Side-chain replacements in a minibinder for integration host factor subunit alpha

The target is integration host factor subunit alpha from Azorhizobium caulinodans.

Target sequence: MAGRTITRADLCEAVYQQVGLSRTESAALVEMVLREIADCLAKGETVKLSSFGSFVVRDKGQRVGRNPKTGEEVPIEPRRVMVFKPSSILKNRINGRTGKAAGRE

Starting binder sequence: NNYYNKLSKKEKRLFLRAIHILMATALVFHLLPAVAGIKPTRKEIKEDVDFGINIVRKVLKKGTKDKKLRKEIIKEAKKEALERLYKFFQ

Predicted starting complex, target first:
């Protein structure tokens, strides 16, 4: 059997257990946090999740390409890309290394 | 909390909601199974709470038009949430 997928419901359960609100209220809190993360990324801001990693947004501005057959300049649409950079703690945990032995391999 | 006791019933709901939002923000970042058992520093907890204040501002703006009340609730809710979170992650 493949490993279990962690879902929004698992996040809600964690909040429910610690904050002491109803499950419905806990789910609303989780939604607010996830939505704020998404809104910040849409504005091009970095979202740092301590110990988990960082979502970094990079802008690729409008550029000019060139048609190789005619030499004509052609605009390249601006776009943004998002890169997730895991923390070293997360990388070590994924690889089963959590102590000082997590140095060089 | 002395500030809580001074508030009207509606204001108490807004204050508690602000506290709960700030606590949920830090918990989402630090109670996930991937990072469970990794104790956050006070600096990291403050950073989480500061991120959560963005959410609190939006919620309070919908709950009241009183700008002074919103600023006061944010200040007091941040103080209370940090106190609870520091004890929890201790």
């Amino acid at each position: 059997m493949a490993g279990r997928t962690i879902t929004r419901a698992d996040l809600c359960e964690a909040v429910y257990q610690q904050v002491g609100l109803s499950r419905t209220e806990s789910a609303a809190l989780v939604e607010m946090v996830l939505r704020e993360i998404a809104d910040c990324l849409a504005k091009g801001e970095t979202v740092k999740l301590s110990s988990f990693g960082s979502f970094v947004v990079r802008d690729k501005g409008q550029r000019v390409g060139r048609n190789p057959k005619t030499g004509e300049e052609v605009p390249i649409e601006p776009r943004r890309v998002m890169v997730f950079k895991p923390s070293s703690i997360l990388k070590n945990r994924i690889n089963g290394r959590t102590g000082k032995a997590a140095g060089r391999e | 909390n002395n500030y809580y006791n001074k508030l009207s019933k509606k204001e108490k709901r807004l204050f508690l909601r602000a506290i709960h939002i700030l606590m949920a923000t830090a918990l989402v970042f630090h109670l996930l199974p991937a990072v469970a058992g990794i104790k956050p520093t006070r600096k990291e907890i403050k950073e989480d709470v500061d991120f959560g204040i963005n959410i609190v501002r939006k919620v309070l703006k919908k709950g009241t038009k009183d700008k002074k009340l919103r600023k006061e609730i944010i200040k007091e809710a941040k103080k209370e949430a940090l106190e609870r979170l520091y004890k929890f992650f201790q």

All structures and binding effects described here are computed predictions, not laboratory measurements.

Q: The starting binder's P33, in helix 2, makes a backbone hydrogen bond to target R93. What does P33R do?

A: Predicted binding is improved, and this mutant becomes the current lead. R33 hydrogen-bonds to the backbone of target S50. Binder A24, T25 and V28 gain hydrophobic contacts, while L31, L32 and K58 give up some interactions. The new bond may help, but so may removing proline, which tends to distort a helix.

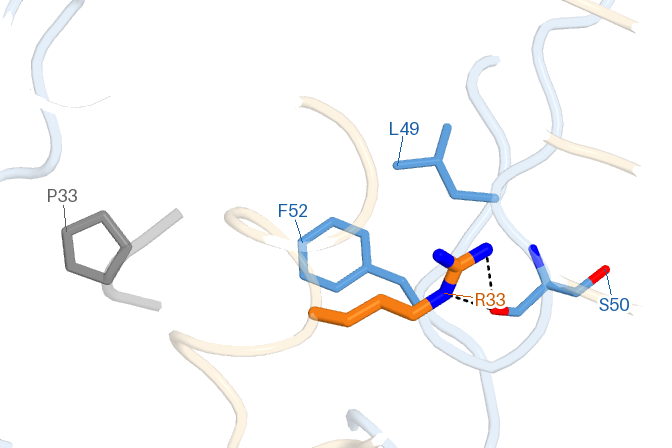
P33R near target L49, S50 and F52, with the old binder laid onto the new pose, the old side chain gray, the new one orange and target residues blue. Each close-up shows one of several predicted models, with close polar atoms joined by dashes; the text follows the consensus of the predictions, so the two can differ.

Q: Binder L27 rests against target V15 and Q18, and binder R33 bonds to target S50. How does L27I+R33A fare?

A: Predicted binding is unchanged, so the current lead stays. I27 keeps leucine's partners and adds target A14, while A33 trades the hydrogen bond for contact with target F52. The replacements could each be neutral, or their effects could cancel.

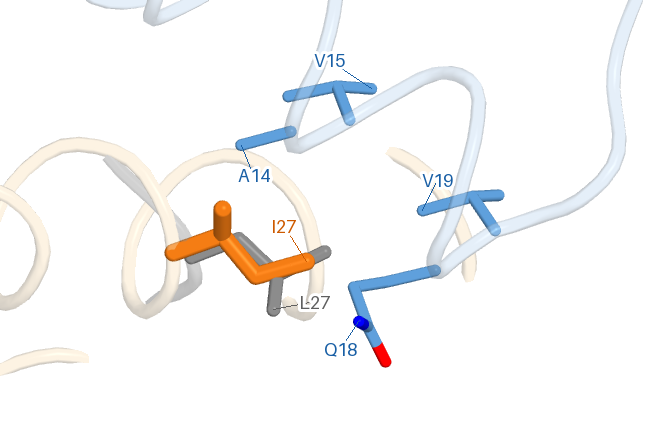
L27I beside target A14, V15, Q18 and V19.

Q: Binder L31 touches target I6, D10 and L11. Binder K58 forms a salt bridge with target E36 but lies near the target's positive K43. What follows from L31I+K58D?

A: The predicted effect is neutral, and neither replacement is kept. I31 meets target L11 and A14. D58 loses the salt bridge and puts a negative charge near target E36, exchanging one repulsion for another. The bridge appears dispensable, at least alongside I31.

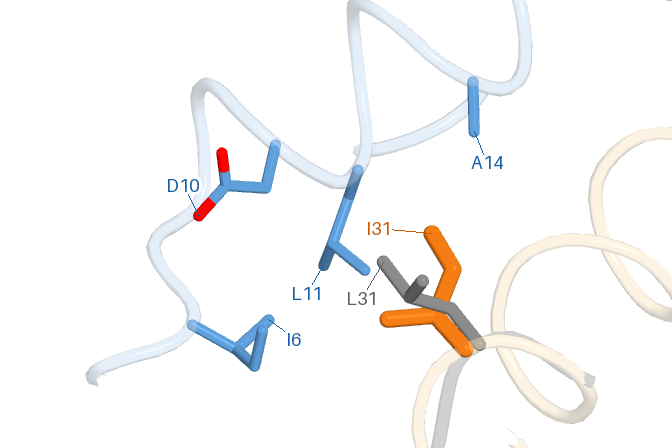
L31I among target I6, D10, L11 and A14.

Q: Binder R33 donates a hydrogen bond to the backbone of target S50. What happens with R33L?

A: Predicted binding holds steady, and arginine stays. Leucine's side chain cannot make that bond and lies against target F52 instead. Hydrophobic contact may compensate for the lost polar one.

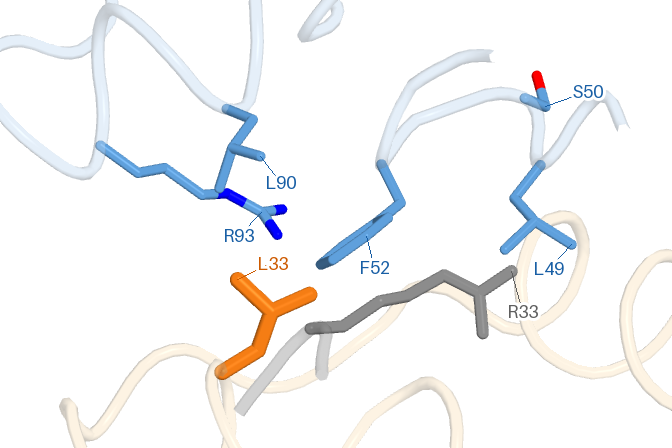
R33L with target L49, S50, F52, L90 and R93.

Q: In binder helix 3, E44 touches target S50 and hydrogen-bonds to target S51. What is the effect of E44D?

A: The predicted effect is positive, and D44 joins the current lead. Aspartate hydrogen-bonds to both serines of this target loop, although binder E47 loses its bond to target S50. Binder I38 also gains contact with target L90. With the charge preserved, the likely advantage is that a shorter side chain places its carboxylate better.

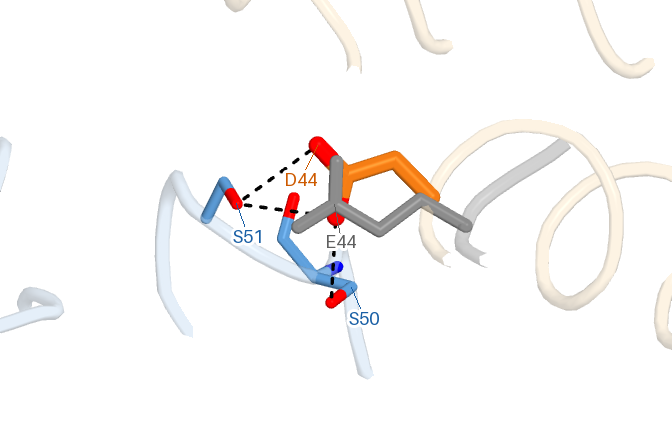
E44D next to target S50 and S51.

Q: Binder N54, in helix 3, only grazes target E36. How does N54K compare with the current lead?

A: There is no real change in predicted binding, and the mutant is set aside. K54 lies along target E36 and C40, but no salt bridge appears despite the opposite charges. Extra contact here seems to be worth little.

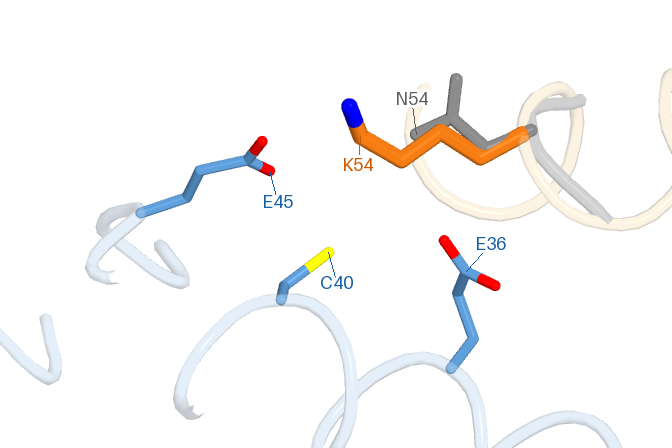
N54K near target E36, C40 and E45.

Q: Binder R17, in helix 2, makes glancing contact with target M32. What comes of R17H?

A: Predicted binding is unchanged, so histidine is not adopted. H17 just brushes target L29 and M32. Neither side chain engages the target much, which probably explains the tolerance.

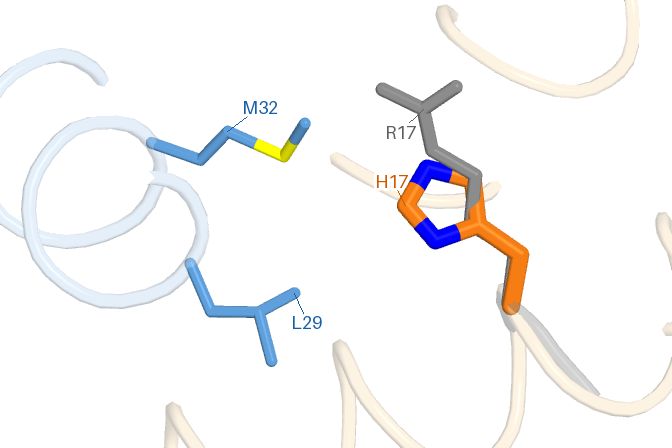
R17H beside target L29 and M32.

Q: Binder G37, in a loop, makes a backbone hydrogen bond to target R93, and binder D44 bonds to target S50 and S51. What does G37W+D44K do?

A: The predicted effect is strongly negative, and the pair is dropped. W37 leans on target R93 and K44 still touches the serines, but the hydrogen bonds at both positions are gone. Lysine cannot accept bonds as a carboxylate does, and tryptophan may disfavor a loop shape that glycine allows. Either replacement, or both, could be responsible.

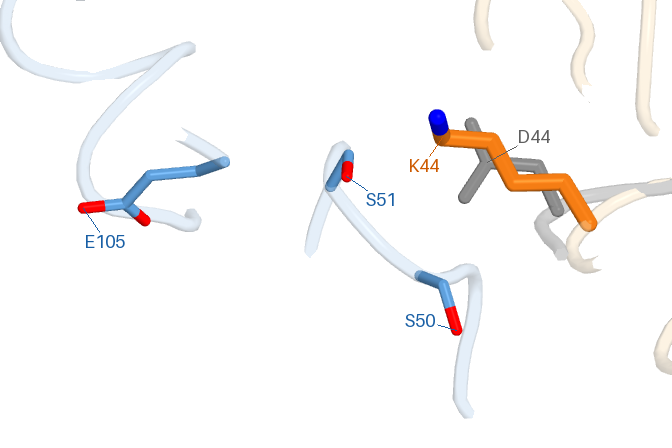
D44K with target S50, S51 and E105.

Q: In binder helix 2, I21 contacts target M32 and L27 contacts target Q18. What is expected of I21F+L27T?

A: This mutant ties with the current lead in predicted binding and is not kept. F21 spans target L29 and M32, while T27 meets target A14, V15 and Q18. Both positions seem to accommodate other shapes, though opposing effects cannot be excluded.

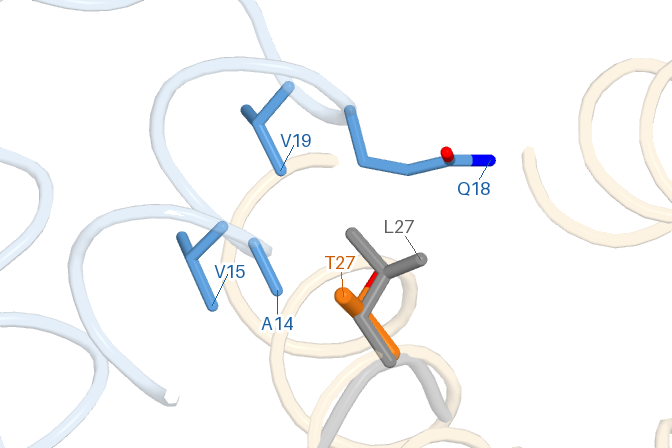
L27T against target A14, V15, Q18 and V19.

Q: Binder V49, in helix 3, has no consistent contact with the target. What results from V49I?

A: The predicted effect is neutral, and valine remains. Isoleucine finds no lasting partner on the target either, so its extra carbon presumably matters little to the interface.

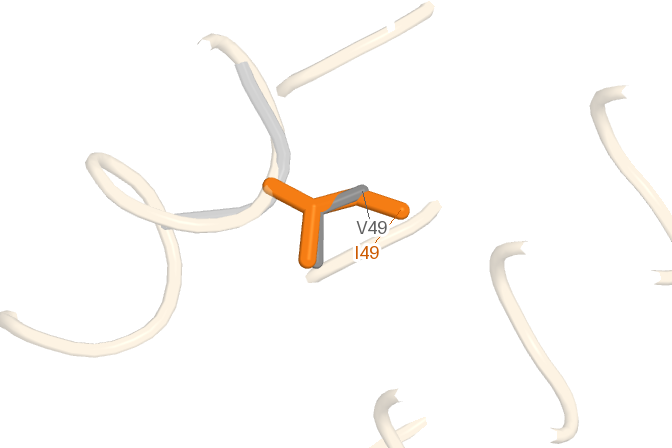
V49I, with no target residue close enough to be drawn.

Q: Binder E47, in helix 3, forms a salt bridge with K48 on a target strand. How does E47Y fare?

A: Predicted binding stays level, and the current lead keeps E47. Tyrosine lies against target K48 and S50. Its ring may make up for the lost charge pair, or the bridge may contribute little to begin with.

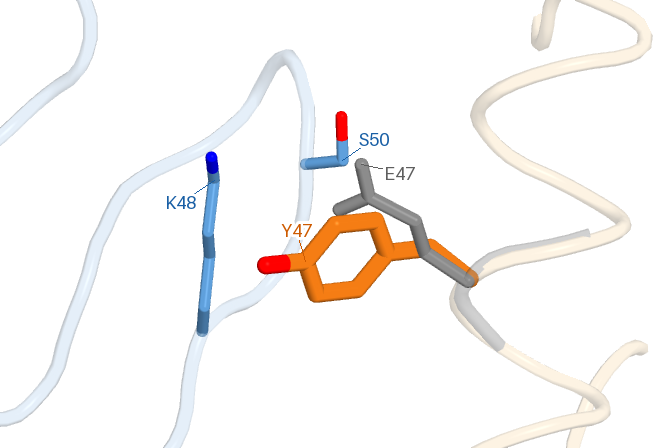
E47Y beside target K48 and S50.

Q: In binder helix 2, H20 sits against target V19, L21 and L29, and the backbone of A36 bonds to target R93. What happens with H20Y+A36Y?

A: Predicted binding is unchanged, and neither tyrosine is carried forward. Y20 covers the same patch as histidine. Y36 keeps the backbone bond and reaches target F52 and L90, while binder G37 loses its bond to target R93. One ring appears able to stand in for another at position 20.

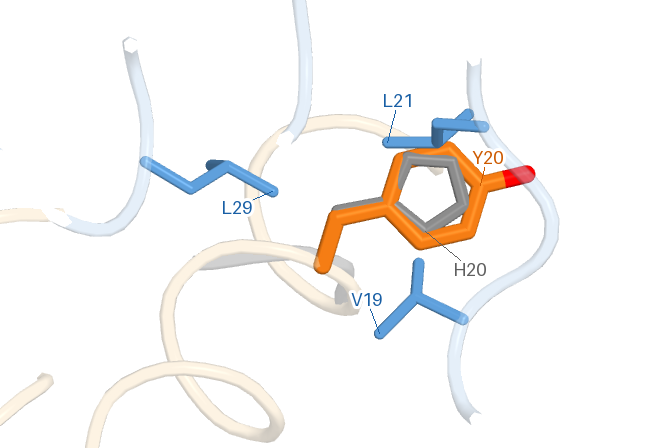
H20Y against target V19, L21 and L29.

Q: Binder A24, in helix 2, faces target V15 and L29. What is the effect of A24W?

A: Predicted binding is sharply reduced, so alanine stays. W24 contacts target L11, C12, V15, S26, L29 and V30, but binder T25 parts from target V33 and binder L27 from target Q18. The bulky ring probably wedges between the target's helices and disturbs the seating of helix 2. Touching more residues need not mean fitting better.

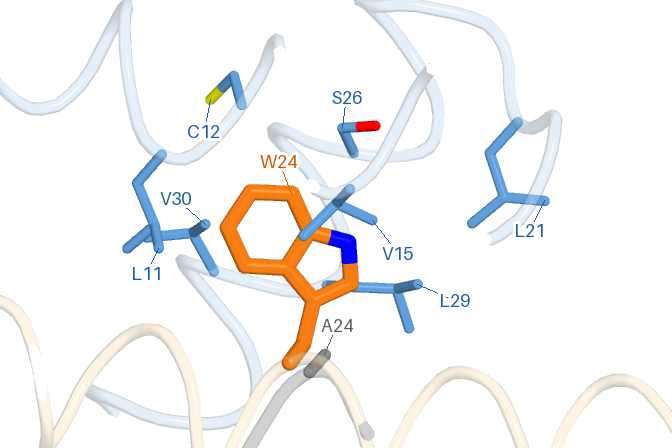
A24W among target L11, C12, V15, L21, S26, L29 and V30.

Q: The ring of binder H20 lies on target V19, L21 and L29. What does H20K do?

A: The predicted effect is negative, and histidine is retained. K20 still touches target L21 and forms a salt bridge with target E25, but it leaves target V19 and L29. A charge pair that must compete with water is probably poor compensation for uncovering this hydrophobic patch, which both histidine and tyrosine cover.

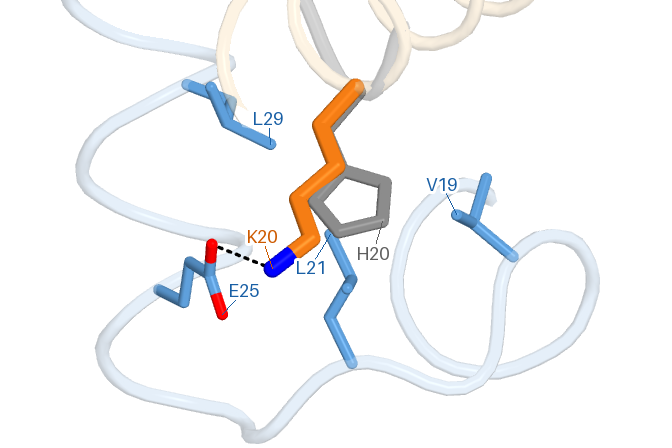
H20K near target V19, L21, E25 and L29.

Q: Binder R17 skims target M32, and binder L31 contacts target D10 and L11. How does R17M+L31N compare?

A: Predicted binding is slightly improved, and both replacements enter the current lead. M17 only brushes target L29, while N31 keeps target L11 and no longer meets target D10. These contacts do not explain the small gain, and neither replacement can be credited alone.

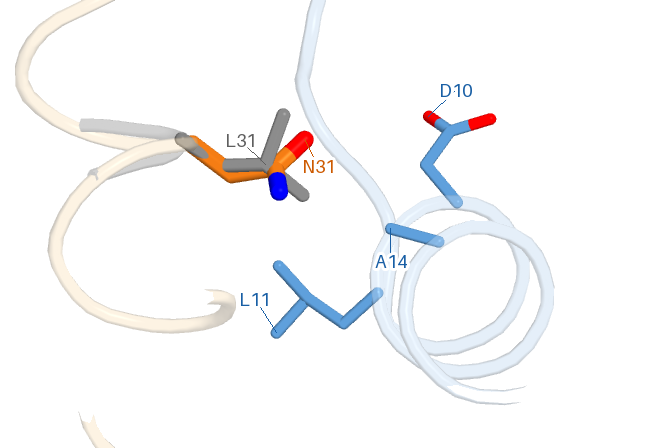
L31N beside target D10, L11 and A14.

Q: Binder M17 is in faint contact with target L29. What follows from M17H?

A: The predicted effect is neutral, so methionine stays. H17 settles against target M32 without evident benefit. Histidine has now matched both arginine and methionine, suggesting that this position has little influence.

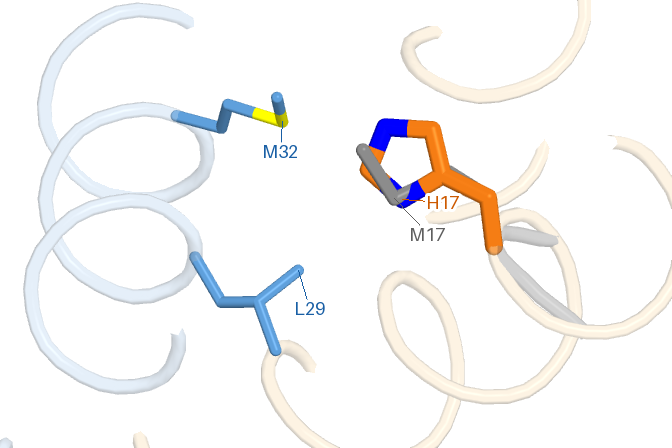
M17H with target L29 and M32.

Q: Binder V35, in helix 2, touches target I6, and binder N54 scarcely reaches target E36. What comes of V35A+N54K?

A: Predicted binding is unchanged, as is the current lead. A35 still reaches target I6, and K54 again lies along target E36 and C40. Since N54K alone is neutral in an earlier lead, valine's extra bulk at position 35 is probably unnecessary.

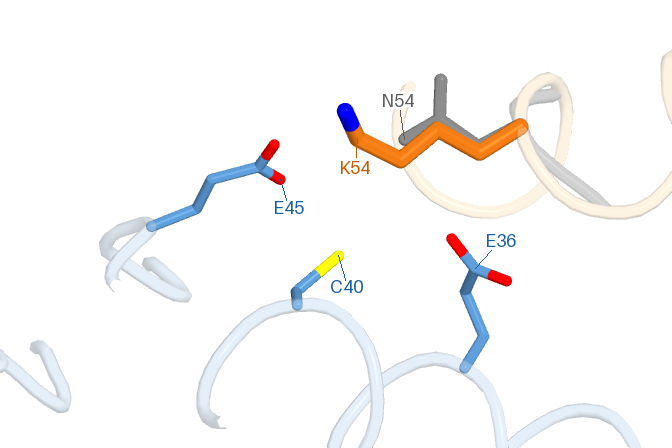
N54K alongside target E36, C40 and E45.

Q: Binder A36, at the end of helix 2, contacts target F52. How does A36W fare?

A: It makes no appreciable difference to predicted binding and is not kept. W36 spreads over target L90, R93 and I94 and makes a backbone hydrogen bond to that arginine. The helix end apparently has room for a large ring but gains little from one.

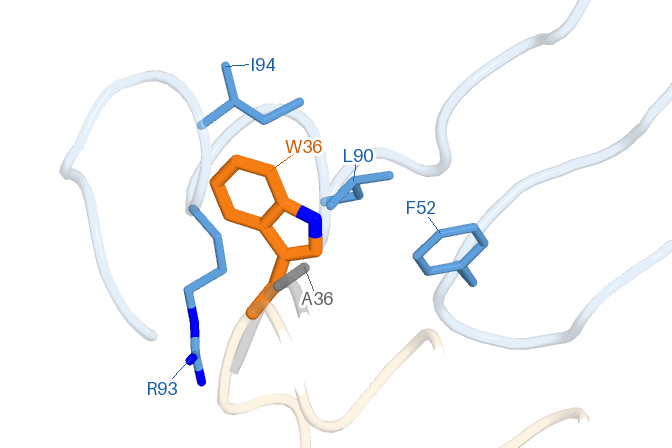
A36W near target F52, L90, R93 and I94.

Q: In the current lead, binder R33 still bonds to the backbone of target S50. What does R33A do on its own?

A: Predicted binding is reduced, and arginine stays. A33 touches target F52 but loses the bond, and binder T25, L32 and I38 separate from target V33, L49 and I89, respectively. Leucine is tolerated without that bond, so alanine may simply be too small to compensate. The neutral result for L27I+R33A could reflect help from I27 or the different lead in which it is tested.

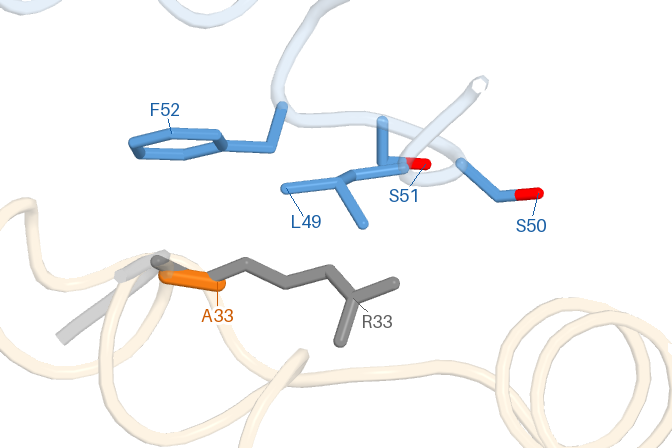
R33A with target L49, S50, S51 and F52.

The best design overall carries R17M+L31N+P33R+E44D. Its predicted binding is greatly improved over the starting binder's, and its interface is modelled with confidence.

Final binder sequence: NNYYNKLSKKEKRLFLMAIHILMATALVFHNLRAVAGIKPTRKDIKEDVDFGINIVRKVLKKGTKDKKLRKEIIKEAKKEALERLYKFFQ

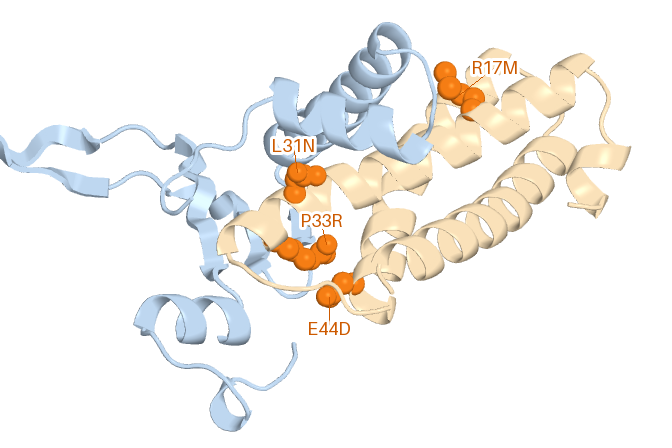
The whole final complex, with the target pale blue, the binder pale orange and the side chains that differ from the start as orange spheres.

The predictions favor a binder that fits closely against the target's hydrophobic helices. In binder helix 2, H20, I21, A24, T25, V28 and F29 cover target V15, V19, L21, L29, M32, V33 and I37. Binder F51 and I55 extend this surface from helix 3, and binder I38 meets target I89 and L90. Several of these positions are never varied, so their roles rest on modelled contacts alone. Among those tested, position 24 favors a small side chain and position 20 a ring.

At the target's S50 and S51 loop, the predictions favor a short hydrogen-bond acceptor, aspartate, at binder position 44. Position 33 does well with arginine or leucine, less well with proline and, in the final design, less well with alanine. Binder positions 17, 21, 27, 31, 35, 36, 47, 49, 54 and 58 tolerate the alternatives tried, some of them only tested in pairs. The replacements to avoid, by these predictions, are tryptophan at 24, lysine at 20, and the combination G37W+D44K, which removes hydrogen bonds to target R93, S50 and S51.